The binder covered a patch of the target made up of its N-terminal stretch, the edge of a sheet, and a helix with the loop that follows it. The target was an Fe/B12 periplasmic-binding domain-containing protein from Bacteroidota, possibly a single domain of it, and the binder was a nanobody.

Target sequence: MLSEIVSPNPEAPVMVIFGGSPIRRAEVLNLIKSIDADITAYGVLSQEEGLQLLQSLPLVSLVLIGGRYTEDQRFAIKQFIADKLPHTAVTEPGWAYTYNDENIKKDLTKKLAEKMIIRNINNKTK

Starting nanobody: EVQLVESGGGVVQPGGSLRLSCVASRINFRFTMLAWYRQTPGNQRDWLATISISSITHYADSVKGRFTVSRDNAKNTVYLQMNSLRPEDTALYYCRDRHRGYWGQGTLVTVSS

A model of the two together, with the target as the first chain:
């Protein structure tokens, strides 16, 4: 059920992905790998699994809510984050922006840079 | 509160092997990522190995090829198999909950001729 990318750095920041299918979850995890960020990412396939995981994590930098989650599921996930993980950023492909891999990678890159997990675009020289 | 108990330390000759255990309780072990560290007197704790929720492993260069981390979710246990032990592996060995930061009490490994 759970899939993951694990940083060799035991102190790496954590993100969680609420995926809609095993194939799309794996593809989104591969997009995250392509950013070459020093993070640990967990991919779940249901609201229940994802909320259980979030309850076990004291710090989460970023949550991705996949496009197939309903408005009610999305509201519940965001409410939990607001209540229990108030510093966690959220990205919502297909709801906050058009669902495609380029836009997903762009928003992930932006939010990881805002969290100081990767260098800002302005500081990239190579 | 998370409780981590290491065991399996002891005295062994150079070239020998030991298997350490870390039993976790009061935790949802399914979502637990554990790491092994070691400490010599007067020094910081050094990271050795990490095992993820899905049993993906990473190792420090100093132990890669000699140490193997594994997990048994049915027993809420993580193991550290240590082979080809050297005198410089003598240390107090700890397991740590990666996300919550809790430490075990440690188990002593002594490698001496």
């Amino acid at each position: 059920m759970l899939s993951e990318i694990v940083s060799p750095n035991p102190e790496a920041p954590v993100m969680v992905i609420f995926g809609g299918s095993p194939i799309r979850r794996a593809e989104v995890l591969n997009l995250i790998k392509s950013i070459d960020a020093d993070i640990t990412a967990y991919g779940v396939l249901s609201q229940e699994e994802g909320l259980q995981l979030l309850q076990s994590l004291p710090l989460v930098s970023l949550v991705l809510i996949g496009g197939r989650y309903t408005e009610d599921q999305r509201f519940a996930i965001k409410q939990f984050i607001a209540d229990k993980l108030p510093h966690t950023a959220v990205t919502e492909p297909g709801w906050a922006y058009t669902y495609n891999d380029e836009n997903i990678k762009k928003d992930l890159t932006k939010k990881l840079a805002e969290k100081m997990i990767i260098r800002n675009i302005n500081n990239k020289t190579k | 509160e998370v409780q981590l108990v290491e065991s399996g330390g002891g005295v062994v000759q150079p070239g020998g092997s030991l298997r350490l255990s870390c039993v976790a309780s009061r935790i949802n072990f399914r979502f637990t990522m554990l790491a092994w560290y070691r400490q010599t007197p007067g020094n910081q704790r050094d990271w050795l190995a990490t095992i993820s929720i899905s049993s993906i492993t990473h190792y420090a260069d100093s132990v890669k090829g000699r140490f193997t981390v594994s997990r048994d979710n049915a027993k809420n246990t993580v193991y550290l198999q240590m082979n080809s032990l050297r005198p410089e592996d003598t240390a107090l060995y700890y397991c740590r909950d990666r996300h919550r930061g809790y430490w075990g009490q440690g188990t002593l490994v002594t490698v001496s001729s």

Residues are numbered sequentially along each chain, without an antibody numbering scheme. On the target, L2, V6, P10, Y42, L53 and L57 offered nonpolar surface, with the acidic E4, E11 and E49 among them. All structures and effects on binding described here were computed, and none was measured in a laboratory. Each design was built on the baseline, the best design up to that point, and compared with it.

## Design 1: R96G

R96G ranked worse than the starting nanobody. In the baseline, R96 of CDR3 formed a salt bridge with the target's E11. Glycine has no side chain to supply that charge, and it also loosens the backbone. Either could have mattered, but the mutant could not be placed reliably on the target.

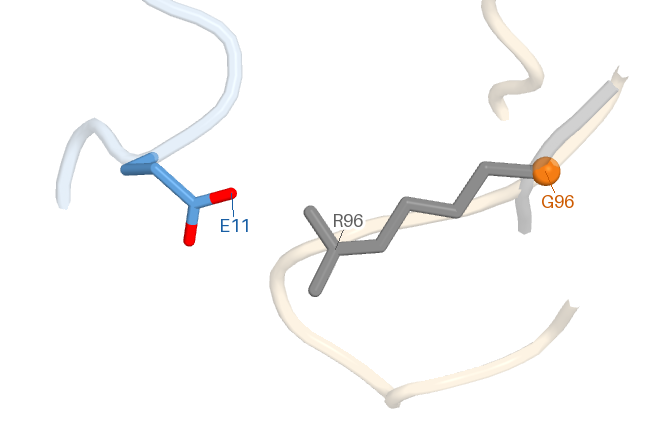
R96G laid onto the earlier design's pose near target E11, with the old side chain in gray, the new residue in orange and the target in blue. The close-ups each come from a single predicted structure, whose polar contacts are dashed; only those that persist from model to model count as bonds in the text.

## Design 2: F31L+I53E

F31L+I53E was a poorer predicted binder. F31 in CDR1 had rested on the target's helix at Q52 and L53. I53 in CDR2 had packed against target L2 and Y42, its backbone hydrogen-bonded to E4. The new pose was uncertain. A smaller residue on the helix or an acid on nonpolar surface could each have been costly, and this pair could not separate them.

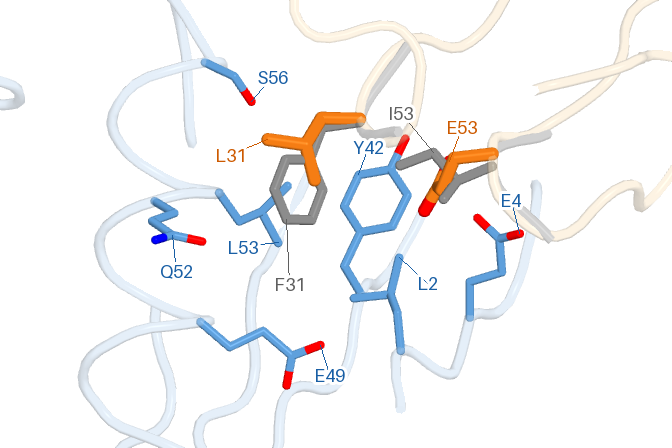
F31L+I53E laid onto the earlier design's pose, with target L2, E4, Y42, Q52 and L53.

## Design 3: S54L

S54L left the ranking about where it was, and the baseline stayed. S54 in CDR2 had hydrogen-bonded to the target's E4 through both side chain and backbone. Leucine lacks the hydroxyl, so that group was perhaps dispensable, although the model gave no dependable picture of the new contacts.

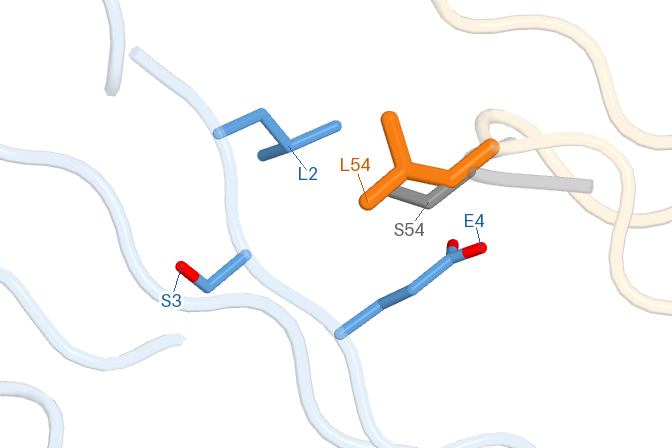
S54L beside target L2, S3 and E4.

## Design 4: I53Q+R98K

The pair I53Q+R98K was predicted to bind more weakly. Glutamine put a polar group where isoleucine had met target L2 and Y42. In CDR3, lysine kept the charge of R98 but not the guanidinium group suited to its hydrogen bonds with the target backbone at P10 and A12. No clear pose emerged, and neither mutation could be singled out.

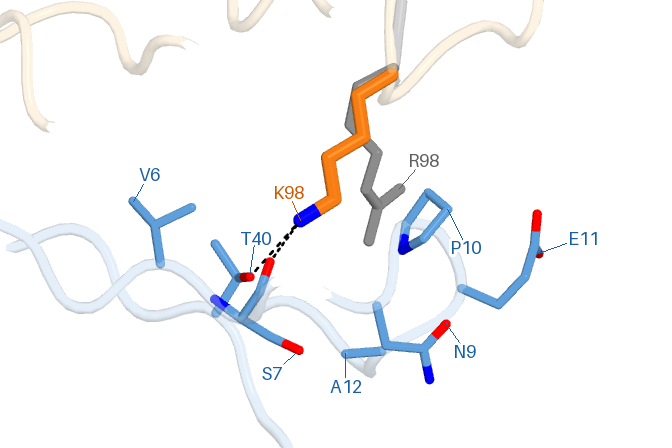
R98K near target P10, E11 and A12.

## Design 5: F31N

With F31N alone, the nanobody ranked worse. Asparagine is shorter and far more polar than the ring that had lain against target Q52 and L53. Lost nonpolar packing was a likely cause, though the mutant's placement was too doubtful to show it.

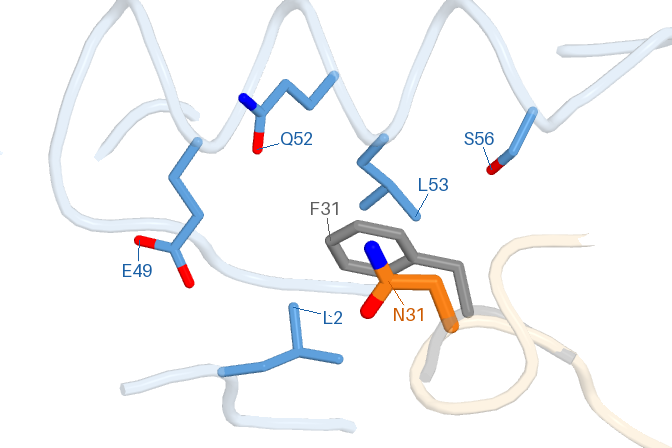
F31N facing target E49, Q52, L53 and S56.

## Design 6: F31S

F31S also gave a poorer predicted binder, with an unresolved pose. Serine would cover even less of the target's Q52 and L53 than asparagine. Together, the two results suggested that a small polar group could not stand in for the phenyl ring.

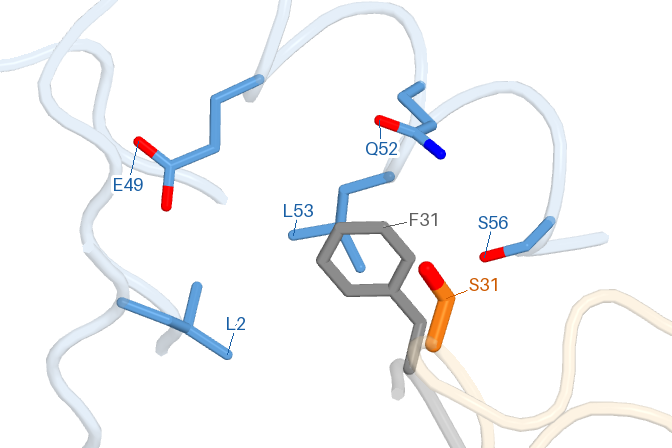
F31S with target L2, Q52, L53 and S56.

## Design 7: R100M

R100M made no appreciable difference to predicted binding and was not kept. R100 in CDR3 had hydrogen-bonded to the backbone of target S56 and packed on S56 and P58. Methionine retained only the contact with P58. A long, uncharged side chain apparently served about as well here.

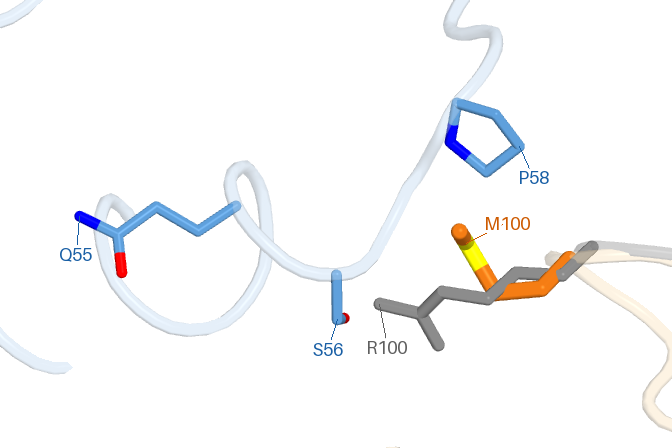
R100M next to target Q55, S56 and P58.

## Design 8: S54R

S54R was predicted to bind more tightly and became the baseline. Arginine gave up serine's side-chain hydrogen bond to target E4, but kept the backbone bond and the packing there, and added a hydrogen bond to the backbone of target L2. That longer reach, perhaps helped by a positive charge near E4, probably explained the gain. It came even though the binder's M33 lost contact with target V6 and its R100 lost the hydrogen bond to target S56.

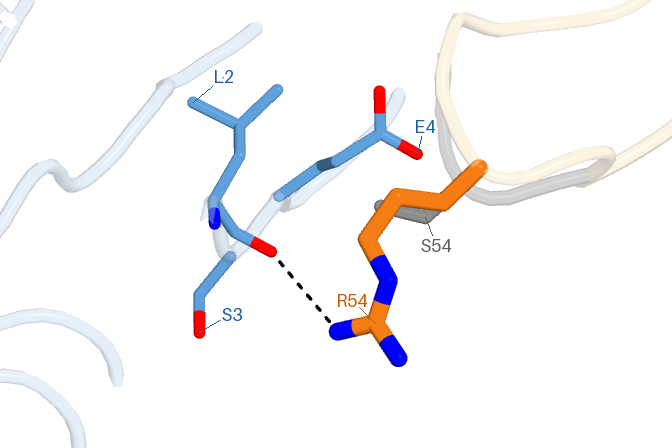
S54R alongside target L2, S3 and E4.

## Design 9: R54V

R54V ranked far worse than this new baseline. Valine is short, branched and uncharged, and its side chain could not reproduce arginine's hydrogen bond to the target's L2 backbone. The prediction settled on no convincing arrangement, but the drop fitted a role for a long, polar side chain.

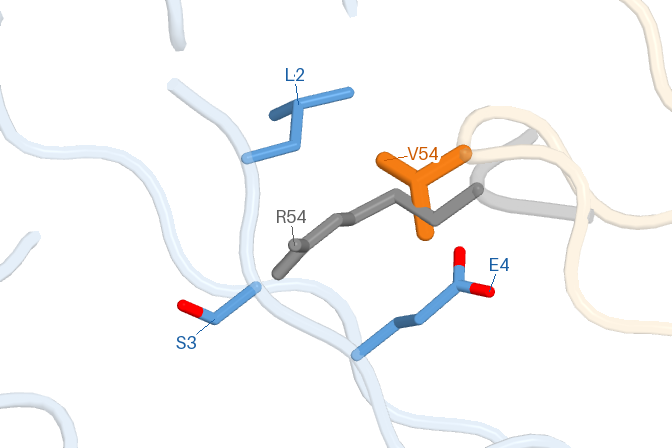
R54V by target L2, S3 and E4.

## Design 10: H99S

After H99S, predicted binding was much weaker. H99 in CDR3 had hydrogen-bonded to target Y42 while packing against both Y42 and L57. Serine can form hydrogen bonds too, but it lacks the ring's reach and surface. Presumably both roles suffered, though the mutant's contacts could not be established.

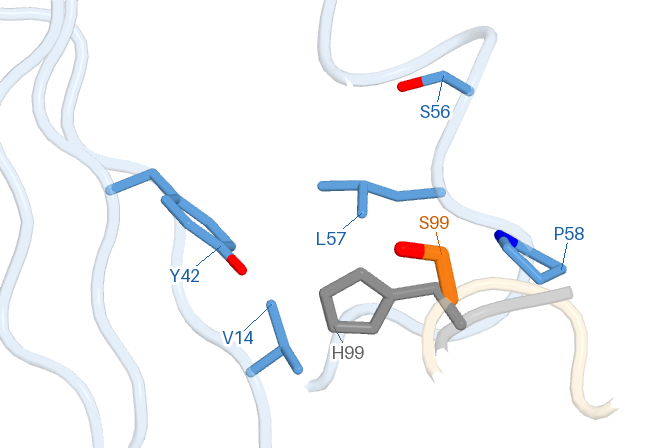
H99S near target V14, Y42 and L57.

## Design 11: R30L+I53V

R30L+I53V ranked worse, and its position on the target was unclear. Leucine removed the charge behind the salt bridge from R30 in CDR1 to target E49. Valine shortened the side chain lying against target L2 and Y42. The loss could have come from either mutation or both.

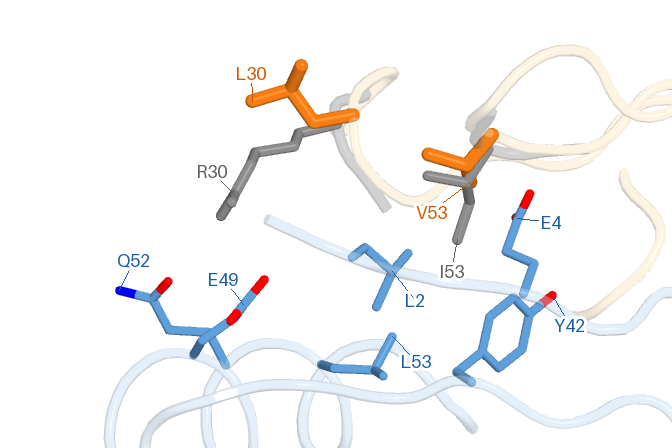
R30L+I53V with target L2, Y42 and E49.

## Design 12: F31W

F31W produced a poorer predicted binder. Tryptophan kept an aromatic ring at the position facing target Q52 and L53, so aromatic character alone was evidently not enough. The larger ring may have fitted badly against the helix, but there was no trustworthy pose in which to check.

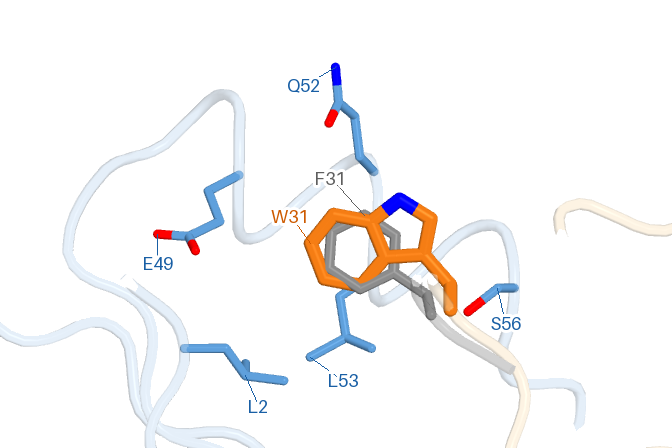
F31W opposite target E49, Q52, L53 and S56.

## Design 13: I53T+R54K

Together, I53T+R54K were predicted to bind far more weakly. Threonine offered less nonpolar surface to target L2 and Y42, and lysine changed the group that had reached the L2 backbone. Keeping a positive charge at binder position 54 did not preserve the ranking, but with two mutations and an ambiguous pose, lysine itself could not be blamed.

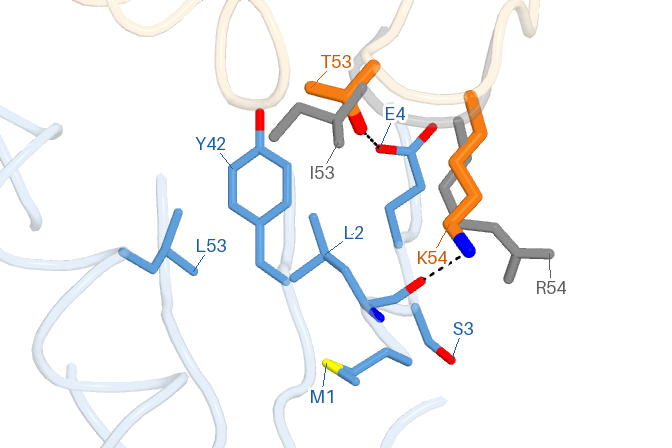
I53T+R54K among target M1, L2, E4 and Y42.

## Design 14: F31R

F31R ranked far worse. Arginine might in principle have paired with the target's nearby E49, but no reliable complex showed this. It replaced the rigid ring on target Q52 and L53 with a flexible, charged chain. Taken together, the substitutions here pointed to a need for phenylalanine's particular size and shape.

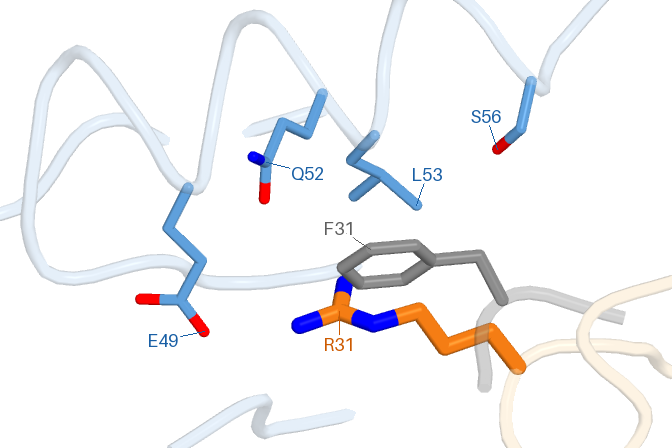
F31R near target E49, Q52 and L53.

## Design 15: R98Q

R98Q was a far better predicted binder and took over as the baseline. Arginine had hydrogen-bonded to the target backbone at P10 and A12. Glutamine still packed on P10 but formed a hydrogen bond to E11 instead. The shorter, neutral amide may have fitted this loop more comfortably.

Contacts also shifted elsewhere. The binder's F31 backbone gained a hydrogen bond to target S56, its R100 gained one to the backbone of target Q55, and its R30 lost the salt bridge to target E49. The benefit may therefore have involved a resettling of the whole interface.

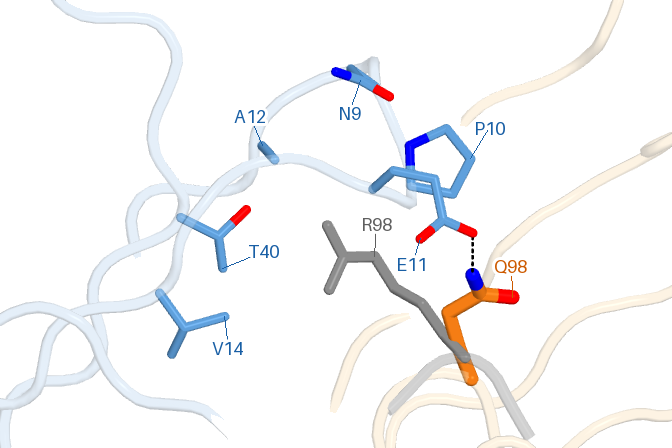
R98Q beside target P10, E11 and A12.

## Design 16: N28D+I53M

N28D+I53M was predicted to bind more tightly, and both mutations were carried forward. N28 in CDR1 had only grazed target Q52, and aspartate made no lasting contact. Methionine kept isoleucine's packing on target L2 and Y42 and its backbone bond to E4, while also reaching target L53. Elsewhere, the binder's H99 gained packing on target Y42, and its R100 recovered the hydrogen bond to the target's S56 backbone. A longer, flexible nonpolar side chain was a plausible explanation, but neither mutation was tried alone.

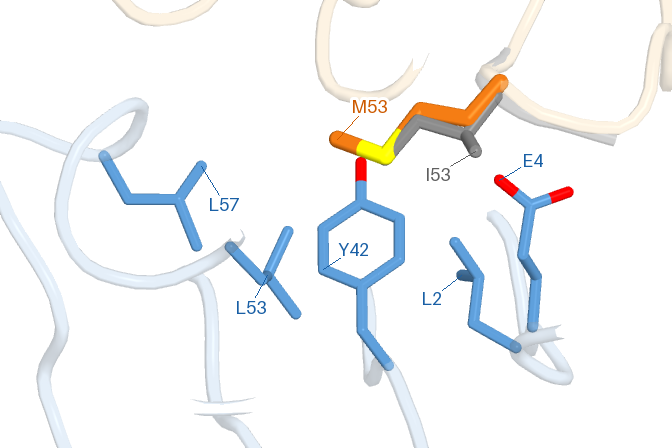
I53M with target L2, E4, Y42 and L53.

## Design 17: R96N+R100L

R96N+R100L ranked far worse and could not be positioned with any certainty. Asparagine could not keep the salt bridge to target E11, and leucine's side chain could not hydrogen-bond to the backbone of target S56. The earlier results for R96G and R100M made the salt bridge the likelier culprit, though they involved different replacements on a different baseline.

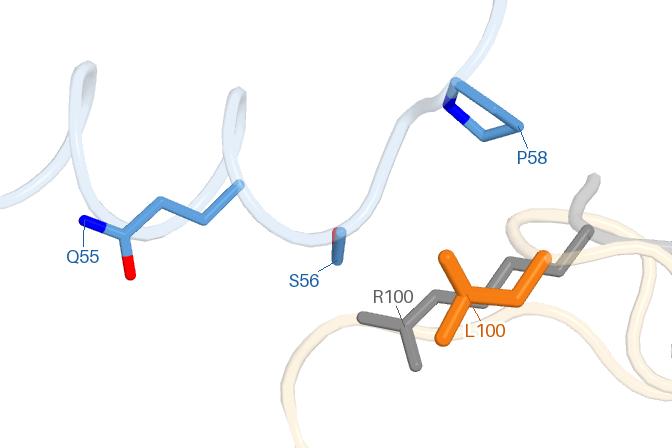
R96N+R100L laid onto the earlier design's pose, shown at R100L with target Q55, S56 and P58.

## What the target wanted

The best design overall was design 16, which carried N28D+I53M+S54R+R98Q. It ranked far better than the starting nanobody, and its interface was predicted with confidence.

Its sequence: EVQLVESGGGVVQPGGSLRLSCVASRIDFRFTMLAWYRQTPGNQRDWLATISMRSITHYADSVKGRFTVSRDNAKNTVYLQMNSLRPEDTALYYCRDQHRGYWGQGTLVTVSS

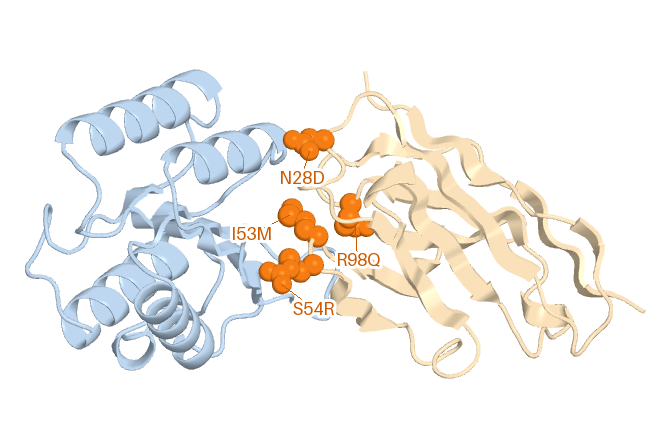
The whole final complex, with the target in pale blue, the binder in pale orange and the side chains that differ from the start as orange spheres.

The predictions favored nonpolar packing around the target's L2, Y42 and L53. Phenylalanine suited binder position 31, and methionine at 53 covered all three residues, although its benefit was seen only alongside N28D. Histidine at binder position 99 combined packing on target Y42 and L57 with a hydrogen bond to Y42.

Along the target's N-terminal stretch, they favored a long arginine at binder position 54. In the final model it lay against target M1, L2 and E4 and kept its backbone bond to E4, although the bond to L2 was no longer evident. At target P10 and E11, the preferred combination was a neutral glutamine at binder position 98 and a positively charged arginine at 96. The binder's W47, S52, I56 and H58 also contacted this stretch but were never varied. Binder position 100 tolerated methionine, and the salt bridge from binder R30 appeared dispensable.

The predictions argued against smaller polar, bulkier or charged residues at binder position 31, valine at 54, serine at 99, and removing the charge at 96. Shorter or polar residues at 53 also looked unfavorable, with the caution that each was tried only beside another mutation.